# Mutating an antibody Fv against a Photobacterium transposase domain protein

Target, a transposase DDE domain-containing protein from Photobacterium: MKQAASCYQAFFSAEDRFLNPHIVPGFEPDVIVDFIQSGLTLAGCYQSGTQMPNPLLQELFLRRVFFNLLQAINHRGHSRIFRRVCWDYLHCPLLALKKFYGNSEDGRRRFQRLQREIRQVQHSSGF

Starting Fv: VH: QVQLVQSGAEVKKPGSSVKVSCKASGYSFDLLVIHWVRQAPGQGLEWMGWIAPGLDKTQYNEKFKGRVTITADKSTSTAYMELSSLRSEDTAVYYCARKFNSTEYWGQGTTVTVSS VL: DIQMTQSPSSLSASVGDRVTITCKASQNIRKQVAWYQQKPGKAPKSLISSASLLHSGVPSRFSGSGSGTDFTLTISSLQPEDFATYFCQQDYSRPYTFGQGTKVEIK

This is the structural model for those sequences.
């Protein structure tokens, strides 16, 4: 309970920085990395074998990281280097979602939908 | 659990170089951002630069321009900081550190002594 | 470069005292402040990030507050293990800079 509360605060703080980046000279990689890692950590609080297993919340936060990255990649208001770094890190939540969905027919089908989302963004963004 | 283990203490002469290693374990090296920070005896902390191995990108504190090189070897999950043209004022403990909102890991520190 | 100015530079306190350390940034840095504790001969230990987010495993007697330029670290009831040097750091803009430190000593 208290550990999950600190994970939520860390994630929401990192997400706020990610969605509202200040653009100063140079690039700040911690903005993107902190968002991904805090989100994966929060999802991990709900993994099977923990004190509070909850596959719906685990999936929710894994997908929130993944789709926030996809949205940033496709957002023309971001610089090209910011969008490219989001693209280069997209595999982090993607691999976590692959592990989460597993090898069942339904799990493979859900993962294939994520792969289609990536291809659509790749086409529209030019990456 | 991320753990950062640094190479051992070094004694160097002025004008030479030092290369400190920082081995990361317990997490994906590609996602890490590793910062280098030093602390001279009795002084505060000074940020030297960072490396993001997954991006093959680095940034340096301008104070060290031309003297510091930060690299990484993904196959061994190890970051390196090399400081050249050493001076006595470079005598310090050198730390690698990972920044993360609710968690952060520091290496144990590497003492570098520059003396004639 | 963004300057981080801590006060006081040192203080003497007794176990059970409330201790307040302040850090002032030379420009608006939103909430991008971290606080560290360092004991002699050891690496710094993270206490707080983003001005107020307590690091995992840090006792709840530690708290942080502030935004913009003025930031505060508070220890509500000082314990024997809290005698150390405390640093603030900004991670808003490169070069990332630290305050000069505040040494908390036993009275």
């Amino acid at each position: 309970m208290k550990q999950a509360a600190s994970c939520y605060q860390a994630f929401f703080s990192a997400e706020d920085r990610f969605l509202n980046p200040h653009i100063v000279p140079g690039f700040e990689p911690d903005v993107i990395v902190d968002f991904i890692q805090s989100g994966l950590t929060l999802a991990g609080c709900y993994q099977s074998g923990t004190q509070m297993p909850n596959p719906l919340l685990q999936e929710l936060f894994l997908r929130r990281v993944f789709f926030n990255l996809l949205q940033a990649i496709n957002h023309r208001g971001h610089s090209r280097i910011f969008r490219r770094v989001c693209w280069d890190y997209l595999h982090c939540p993607l691999l976590a979602l692959k592990k989460f969905y597993g090898n069942s027919e339904d799990g493979r089908r859900r993962f294939q939908r994520l792969q289609r989302e990536i291809r659509q963004v790749q086409h529209s963004s030019g990456f | 659990q991320v753990q950062l283990v640094q190479s051992g203490a070094e004694v160097k002469k002025p004008g030479s170089s030092v290369k400190v290693s920082c081995k990361a374990s317990g997490y994906s090296f590609d996602l890490l951002v590793i910062h280098w920070v030093r602390q001279a005896p009795g002084q505060g902390l000074e940020w030297m630069g960072w490396i993001a191995p997954g991006l093959d990108k680095t940034q340096y504190n301008e104070k060290f321009k031309g003297r510091v090189t930060i690299t990484a070897d993904k196959s061994t999950s190890t970051a390196y900081m090399e400081l050249s043209s050493l001076r006595s004022e470079d005598t310090a403990v050198y730390y690698c550190a990972r920044k993360f909102n609710s968690t952060e890991y520091w290496g144990q520190g590497t003492t570098v002594t520059v003396s004639s | 470069d963004i300057q981080m100015t801590q006060s006081p530079s040192s203080l003497s306190a007794s176990v059970g005292d409330r201790v307040t350390i302040t850090c002032k940034a030379s420009q608006n840095i939103r909430k991008q402040v971290a606080w560290y504790q360092q004991k002699p001969g050891k690496a710094p230990k993270s206490l707080i990030s983003s001005a107020s987010l307590l690091h995992s495993g840090v006792p709840s007697r530690f708290s942080g507050s502030g935004s913009g330029t003025d930031f505060t670290l508070t220890i509500s009831s000082l314990q024997p293990e809290d005698f150390a040097t405390y640093f603030c750091q900004q991670d808003y803009s490169r070069p990332y800079t630290f305050g000069q430190g505040t040494k908390v000593e036993i009275k």

HC and LC mark the binder's heavy and light chains, each numbered sequentially rather than by an antibody scheme. Every structure and binding outcome here comes from computation, not experiment.

The site spans several target helices and a connecting loop. HC Leu31 and Leu55 cover a largely hydrophobic patch around target Val33, Ile36, Val85 and Tyr89. The LC faces more polar ground, including target Arg17 and Glu28.

## The hydrophobic patch and the charged flank

With HC alanine 52 to isoleucine, leucine 55 to asparagine and lysine 99 to arginine, the binder is predicted to grip the target far worse. In the parent sequence, HC Leu55 in CDR-H2 rests on target Val85 and Tyr89. HC Ala52 grazes target Tyr89, and HC Lys99 grazes target Asp30 and Asp34. The mutant cannot be placed reliably. A polar amide may suit the patch poorly, but no single mutation can be blamed.

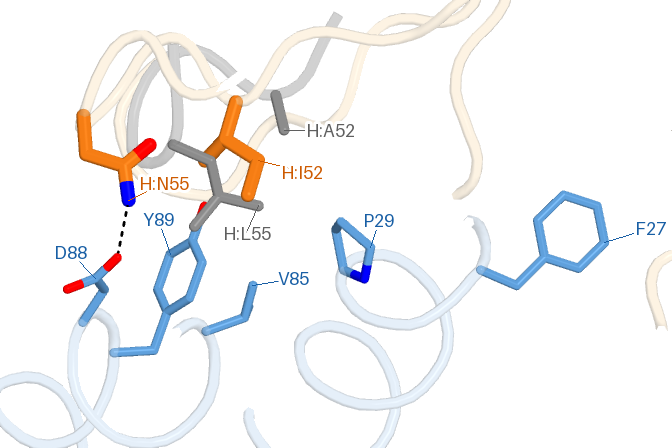
HC leucine 55 to asparagine and alanine 52 to isoleucine, old side chains gray and new ones orange, with target Phe27, Pro29, Val85 and Tyr89 in blue. The close-ups each come from a single predicted structure, whose polar contacts are dashed; only those that persist from model to model count as bonds in the text.

Predicted binding after LC aspartate 91 to leucine is reduced. This CDR-L3 aspartate only brushes target Arg17, and the mutant has no trustworthy pose. Losing a negative charge near the arginine is a plausible cause.

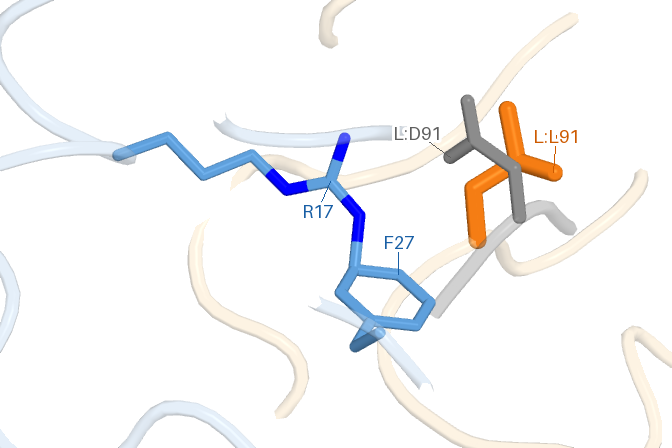
LC aspartate 91 to leucine, with target Arg17 and Phe27.

The modelled interaction between the target and the LC arginine 94 to valine mutant suffers badly. LC Arg94, also in CDR-L3, lies along target Gly26 and Glu28, forming a salt bridge with Glu28 and a hydrogen bond to the Phe27 backbone. Valine's side chain can make neither bond, which may be why no dependable pose emerges.

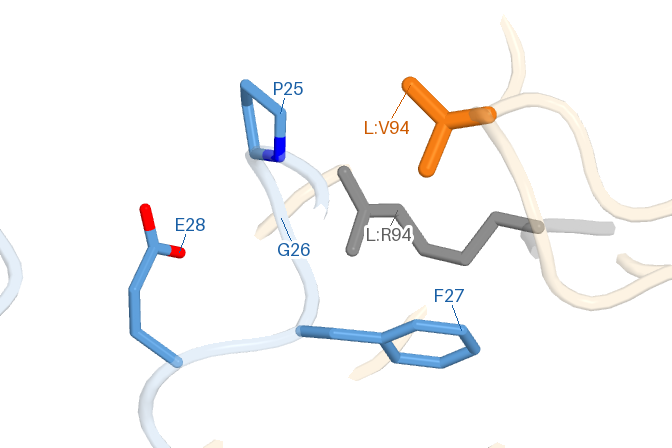
LC arginine 94 to valine, with target Pro25 through Glu28.

HC leucine 31 to phenylalanine, histidine 35 to arginine and phenylalanine 100 to aspartate, versus the parent sequence: predicted far worse. In the parent, HC Leu31 nestles among target Val33, Ile36, Gln37, Tyr89 and Cys92. HC His35 hydrogen-bonds to target Asp30, and HC Phe100 covers target Asp34, Gln37 and Ser38. The mutant's placement is uncertain. Crowding at HC 31 and repulsion between HC Asp100 and target Asp34 are both possible.

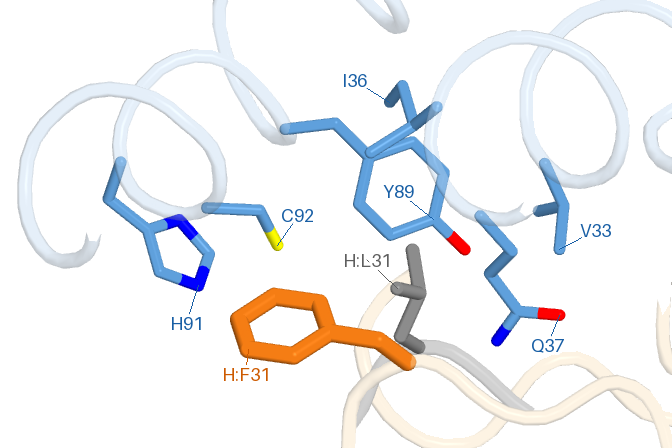
HC leucine 31 to phenylalanine, overlaid on the parent's pose, with target Val33, Ile36, Gln37, Tyr89 and Cys92.

## CDR-H2 and CDR-H1

With HC tryptophan 50 to isoleucine, glycine 54 to lysine and leucine 55 to methionine, the binder is predicted to grip far better. HC 50 trades target Pro29 for Phe27 and Asp30. HC Lys54 reaches target Tyr89, where glycine had no steady contact, and HC Met55 adds target Asp88 to Val85 and Tyr89. Nearby, HC Ala52 picks up target Pro29 and HC Gln59 picks up Phe27, though HC His35 and LC Arg94 lose hydrogen bonds.

Removing the bulky indole may let the target loop settle against CDR-H2, while lysine's long carbon chain suits an aromatic ring. These effects are not separated here. All three mutations enter the parent sequence.

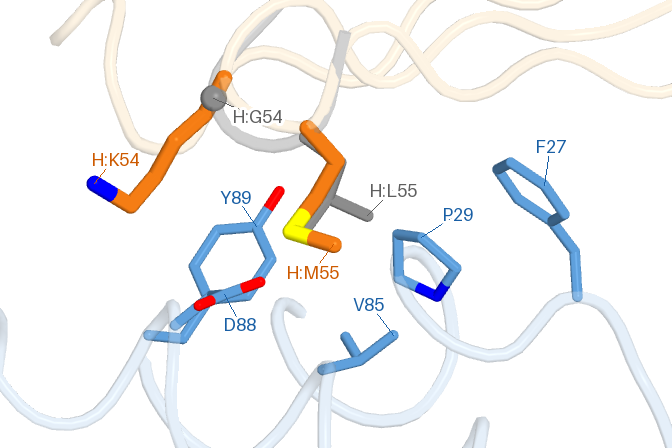
HC leucine 55 to methionine and glycine 54 to lysine, with target Phe27, Pro29, Val85, Asp88 and Tyr89.

Computed binding after HC leucine 32 to serine is improved, and the serine is kept. Neither residue at this CDR-H1 position touches the target steadily. Its neighbour HC Val33 gains target Phe27 and Pro29, but HC Asn101 loses hydrogen bonds to target Ala10 and Ser13, and HC Lys99 approaches the like-charged target Arg17. The contacts give no clear explanation, and the effect may be indirect, through loop shape.

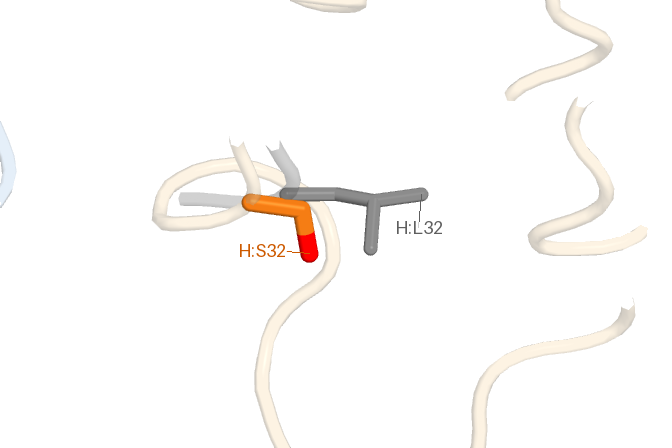
HC leucine 32 to serine, with no target residue near enough to draw.

The predicted interaction between the target and the HC leucine 31 to phenylalanine mutant suffers, so leucine stays. The ring occupies the same hydrophobic patch, and the backbone hydrogen bond to target Gln37 survives. In CDR-H3, however, HC Phe100 and Asn101 lose contacts with target Gln37, and HC Ser102 leaves target Ala10. The extra bulk may fit only at that loop's expense.

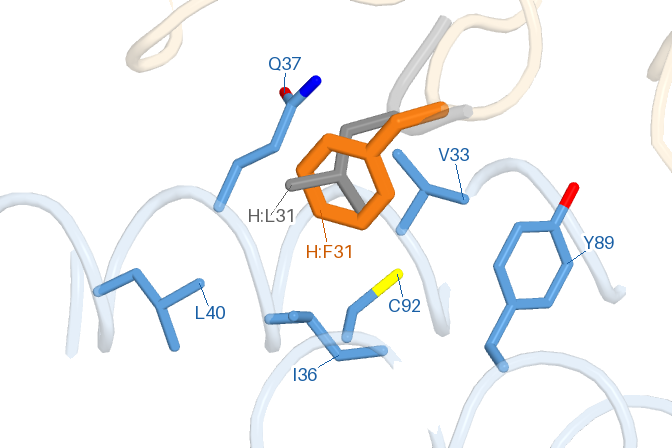
HC leucine 31 to phenylalanine, with target Val33, Ile36, Gln37, Leu40, Tyr89 and Cys92.

HC methionine 55 to leucine, versus the parent sequence: predicted better. This return to the starting residue is carried forward. Both side chains lie against target Val85, Asp88 and Tyr89, while LC Gln32 and Tyr92 lose contacts around target Ile23 and Val24, so the contacts do not account for the gain. The less flexible leucine may fit more snugly. The earlier CDR-H2 improvement therefore probably came from HC Ile50, Lys54 or both.

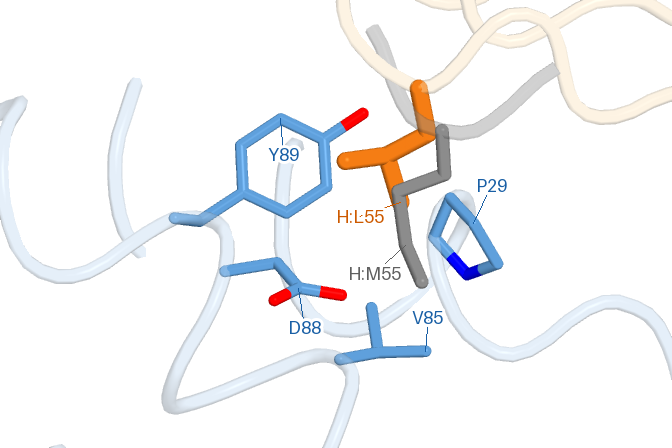
HC methionine 55 to leucine, with target Pro29, Val85, Asp88 and Tyr89.

## Around target Ala10 and Asp30

With HC serine 102 to asparagine, the binder is expected to grip about the same, and the parent sequence stands. Either residue sits against target Ala10. A salt bridge appears between HC Lys99 and target Asp34 without evident benefit.

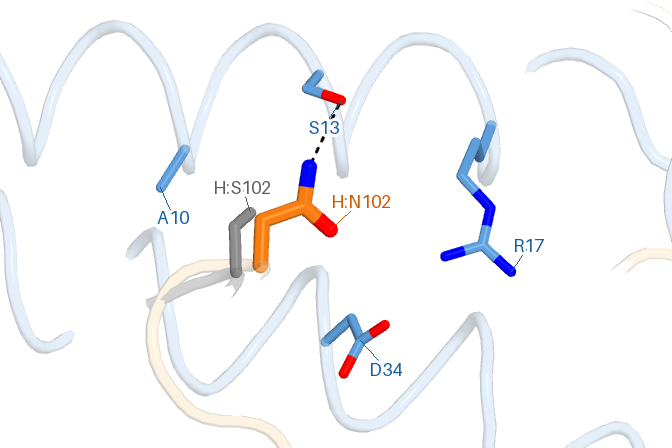
HC serine 102 to asparagine, with target Ala10, Ser13, Arg17 and Asp34.

Predicted binding after LC tyrosine 96 to tryptophan is essentially unchanged. The CDR-L3 tyrosine hydrogen-bonds to target Asp30, whereas tryptophan simply leans on it. The broader ring may make up for the missing bond. Tyrosine stays.

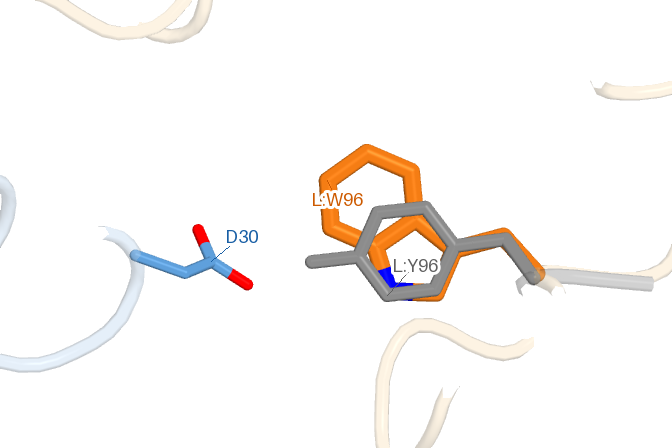
LC tyrosine 96 to tryptophan, with target Asp30.

For the mutant combining HC isoleucine 50 to arginine, HC asparagine 101 to serine and LC tyrosine 96 to leucine, the modelled interaction suffers greatly. HC Arg50 leaves target Phe27 for Pro29 and a salt bridge with Asp30, and HC Ala52 and Lys57 also lose Phe27. HC 101 gives up target Ala10, Thr41 and its hydrogen bonds to Gln37, making a backbone bond to Asp34 instead. LC 96 exchanges its bond to target Asp30 for contact with Phe27. The new salt bridge apparently cannot offset these losses, whose individual shares are unknown.

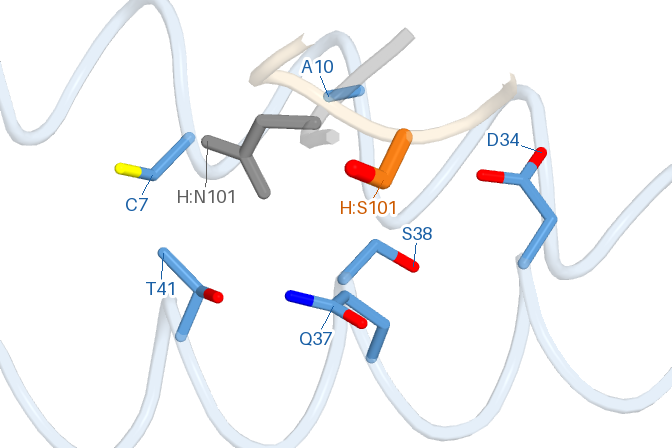
HC asparagine 101 to serine, with target Ala10, Asp34, Gln37 and Thr41.

HC isoleucine 50 to phenylalanine, versus the parent sequence: predicted worse. The ring keeps target Phe27 and adds Pro29, and HC His35 regains its hydrogen bond to target Asp30, but HC Leu31 loses target Cys92. An aromatic residue here, like the starting tryptophan, may be too bulky for the HC to seat well. Isoleucine stays.

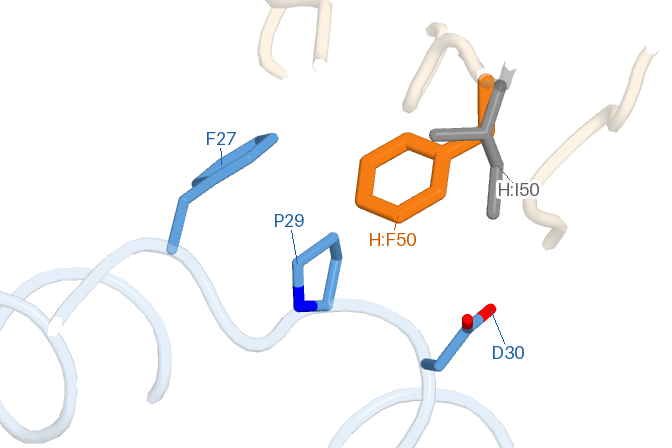
HC isoleucine 50 to phenylalanine, with target Phe27, Pro29 and Asp30.

## Around target His22, Arg17 and Ala10

With LC tyrosine 92 to arginine, the predicted grip is about the same. Tyrosine skims target Pro25, while arginine reaches target His22. LC Arg30 also gains contact with target Asn20 and a salt bridge with Asp16. Contacts along this edge seem to add little, and the mutation is not kept.

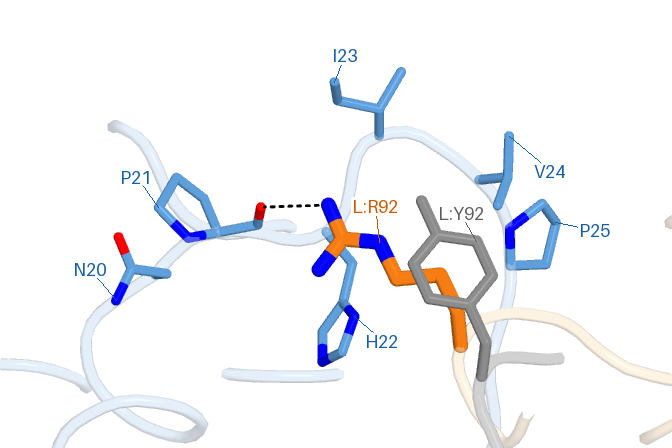
LC tyrosine 92 to arginine, with target Asn20 through Pro25.

Computed binding after LC arginine 30 to glutamine is about level, so arginine remains. This CDR-L1 arginine rests on target His22, whereas glutamine only grazes His22 and Ile23. LC Arg94 also slips off target Gly26. Again, the His22 region appears to contribute little.

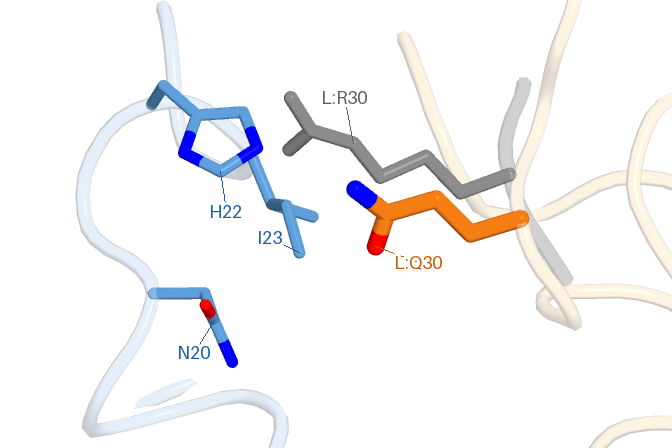
LC arginine 30 to glutamine, with target Asn20, His22 and Ile23.

When LC aspartate 91 to leucine is made in the current parent sequence, the predicted interaction suffers. The aspartate now forms both a salt bridge and a backbone hydrogen bond with target Arg17, and leucine retains only the backbone bond. Gains elsewhere, including HC Leu31 against target Tyr89, do not compensate. A loss in both backgrounds suggests that the charge matters, and aspartate stays.

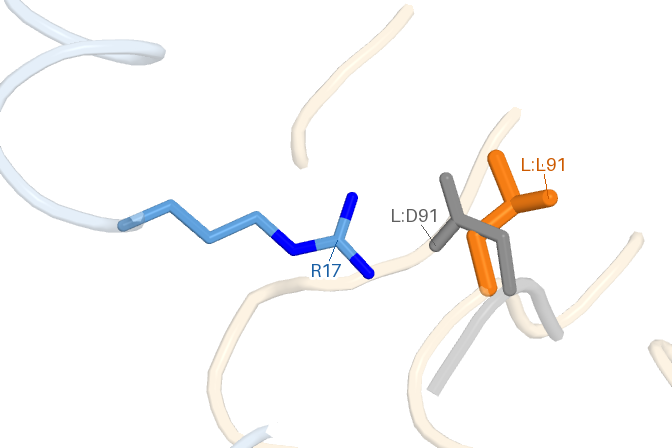
LC aspartate 91 to leucine, with target Arg17.

HC serine 102 to alanine, versus the parent sequence: predicted equivalent. Alanine still meets target Ala10, so the hydroxyl seems dispensable. HC Leu31 swaps target Cys92 for Tyr89, and HC Lys99 again pairs with target Asp34 to no clear advantage. Serine is retained.

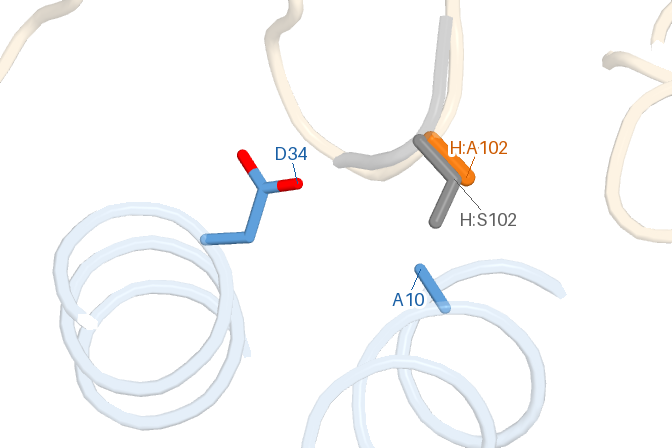
HC serine 102 to alanine, with target Ala10 and Asp34.

## The whole interface

Best design overall: VH: QVQLVQSGAEVKKPGSSVKVSCKASGYSFDLSVIHWVRQAPGQGLEWMGIIAPKLDKTQYNEKFKGRVTITADKSTSTAYMELSSLRSEDTAVYYCARKFNSTEYWGQGTTVTVSS VL: DIQMTQSPSSLSASVGDRVTITCKASQNIRKQVAWYQQKPGKAPKSLISSASLLHSGVPSRFSGSGSGTDFTLTISSLQPEDFATYFCQQDYSRPYTFGQGTKVEIK

It differs from the start by HC leucine 32 to serine, tryptophan 50 to isoleucine and glycine 54 to lysine. It is predicted to bind far better, with a confidently modelled interface.

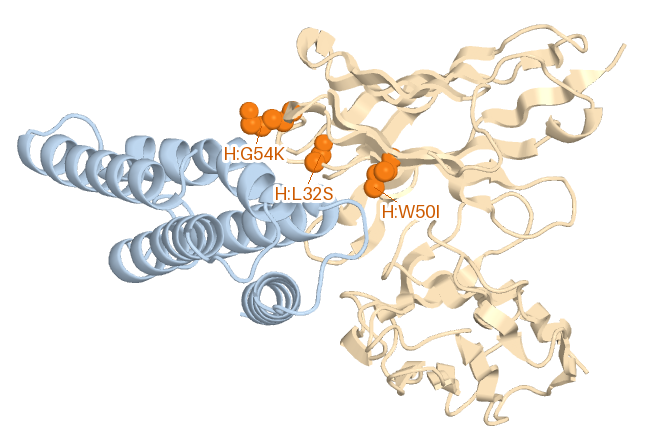
The final complex, target pale blue and binder pale orange, with side chains that differ from the start as orange spheres.

The predictions favor medium-sized aliphatic side chains on this target's hydrophobic surfaces: HC Leu31 against target Val33, Ile36 and Cys92, HC Ile50 against target Phe27, and HC Leu55 against target Val85 and Tyr89. They prefer serine to leucine at HC 32. HC Lys54 extends coverage to target Tyr89 and His91, though it is never tested alone.

On the polar side, they favor complementary charges, with LC Asp91 facing target Arg17 and LC Arg94 facing target Glu28 or, in the final model, Asp30. The amide of HC Asn101 at target Gln37 may also matter. LC 30, 92 and 96 and HC 102 tolerate the replacements tried.

The predictions disfavor phenylalanine at HC 31 or 50, methionine in place of HC Leu55, and hydrophobic replacements for the charges at LC 91 and 94.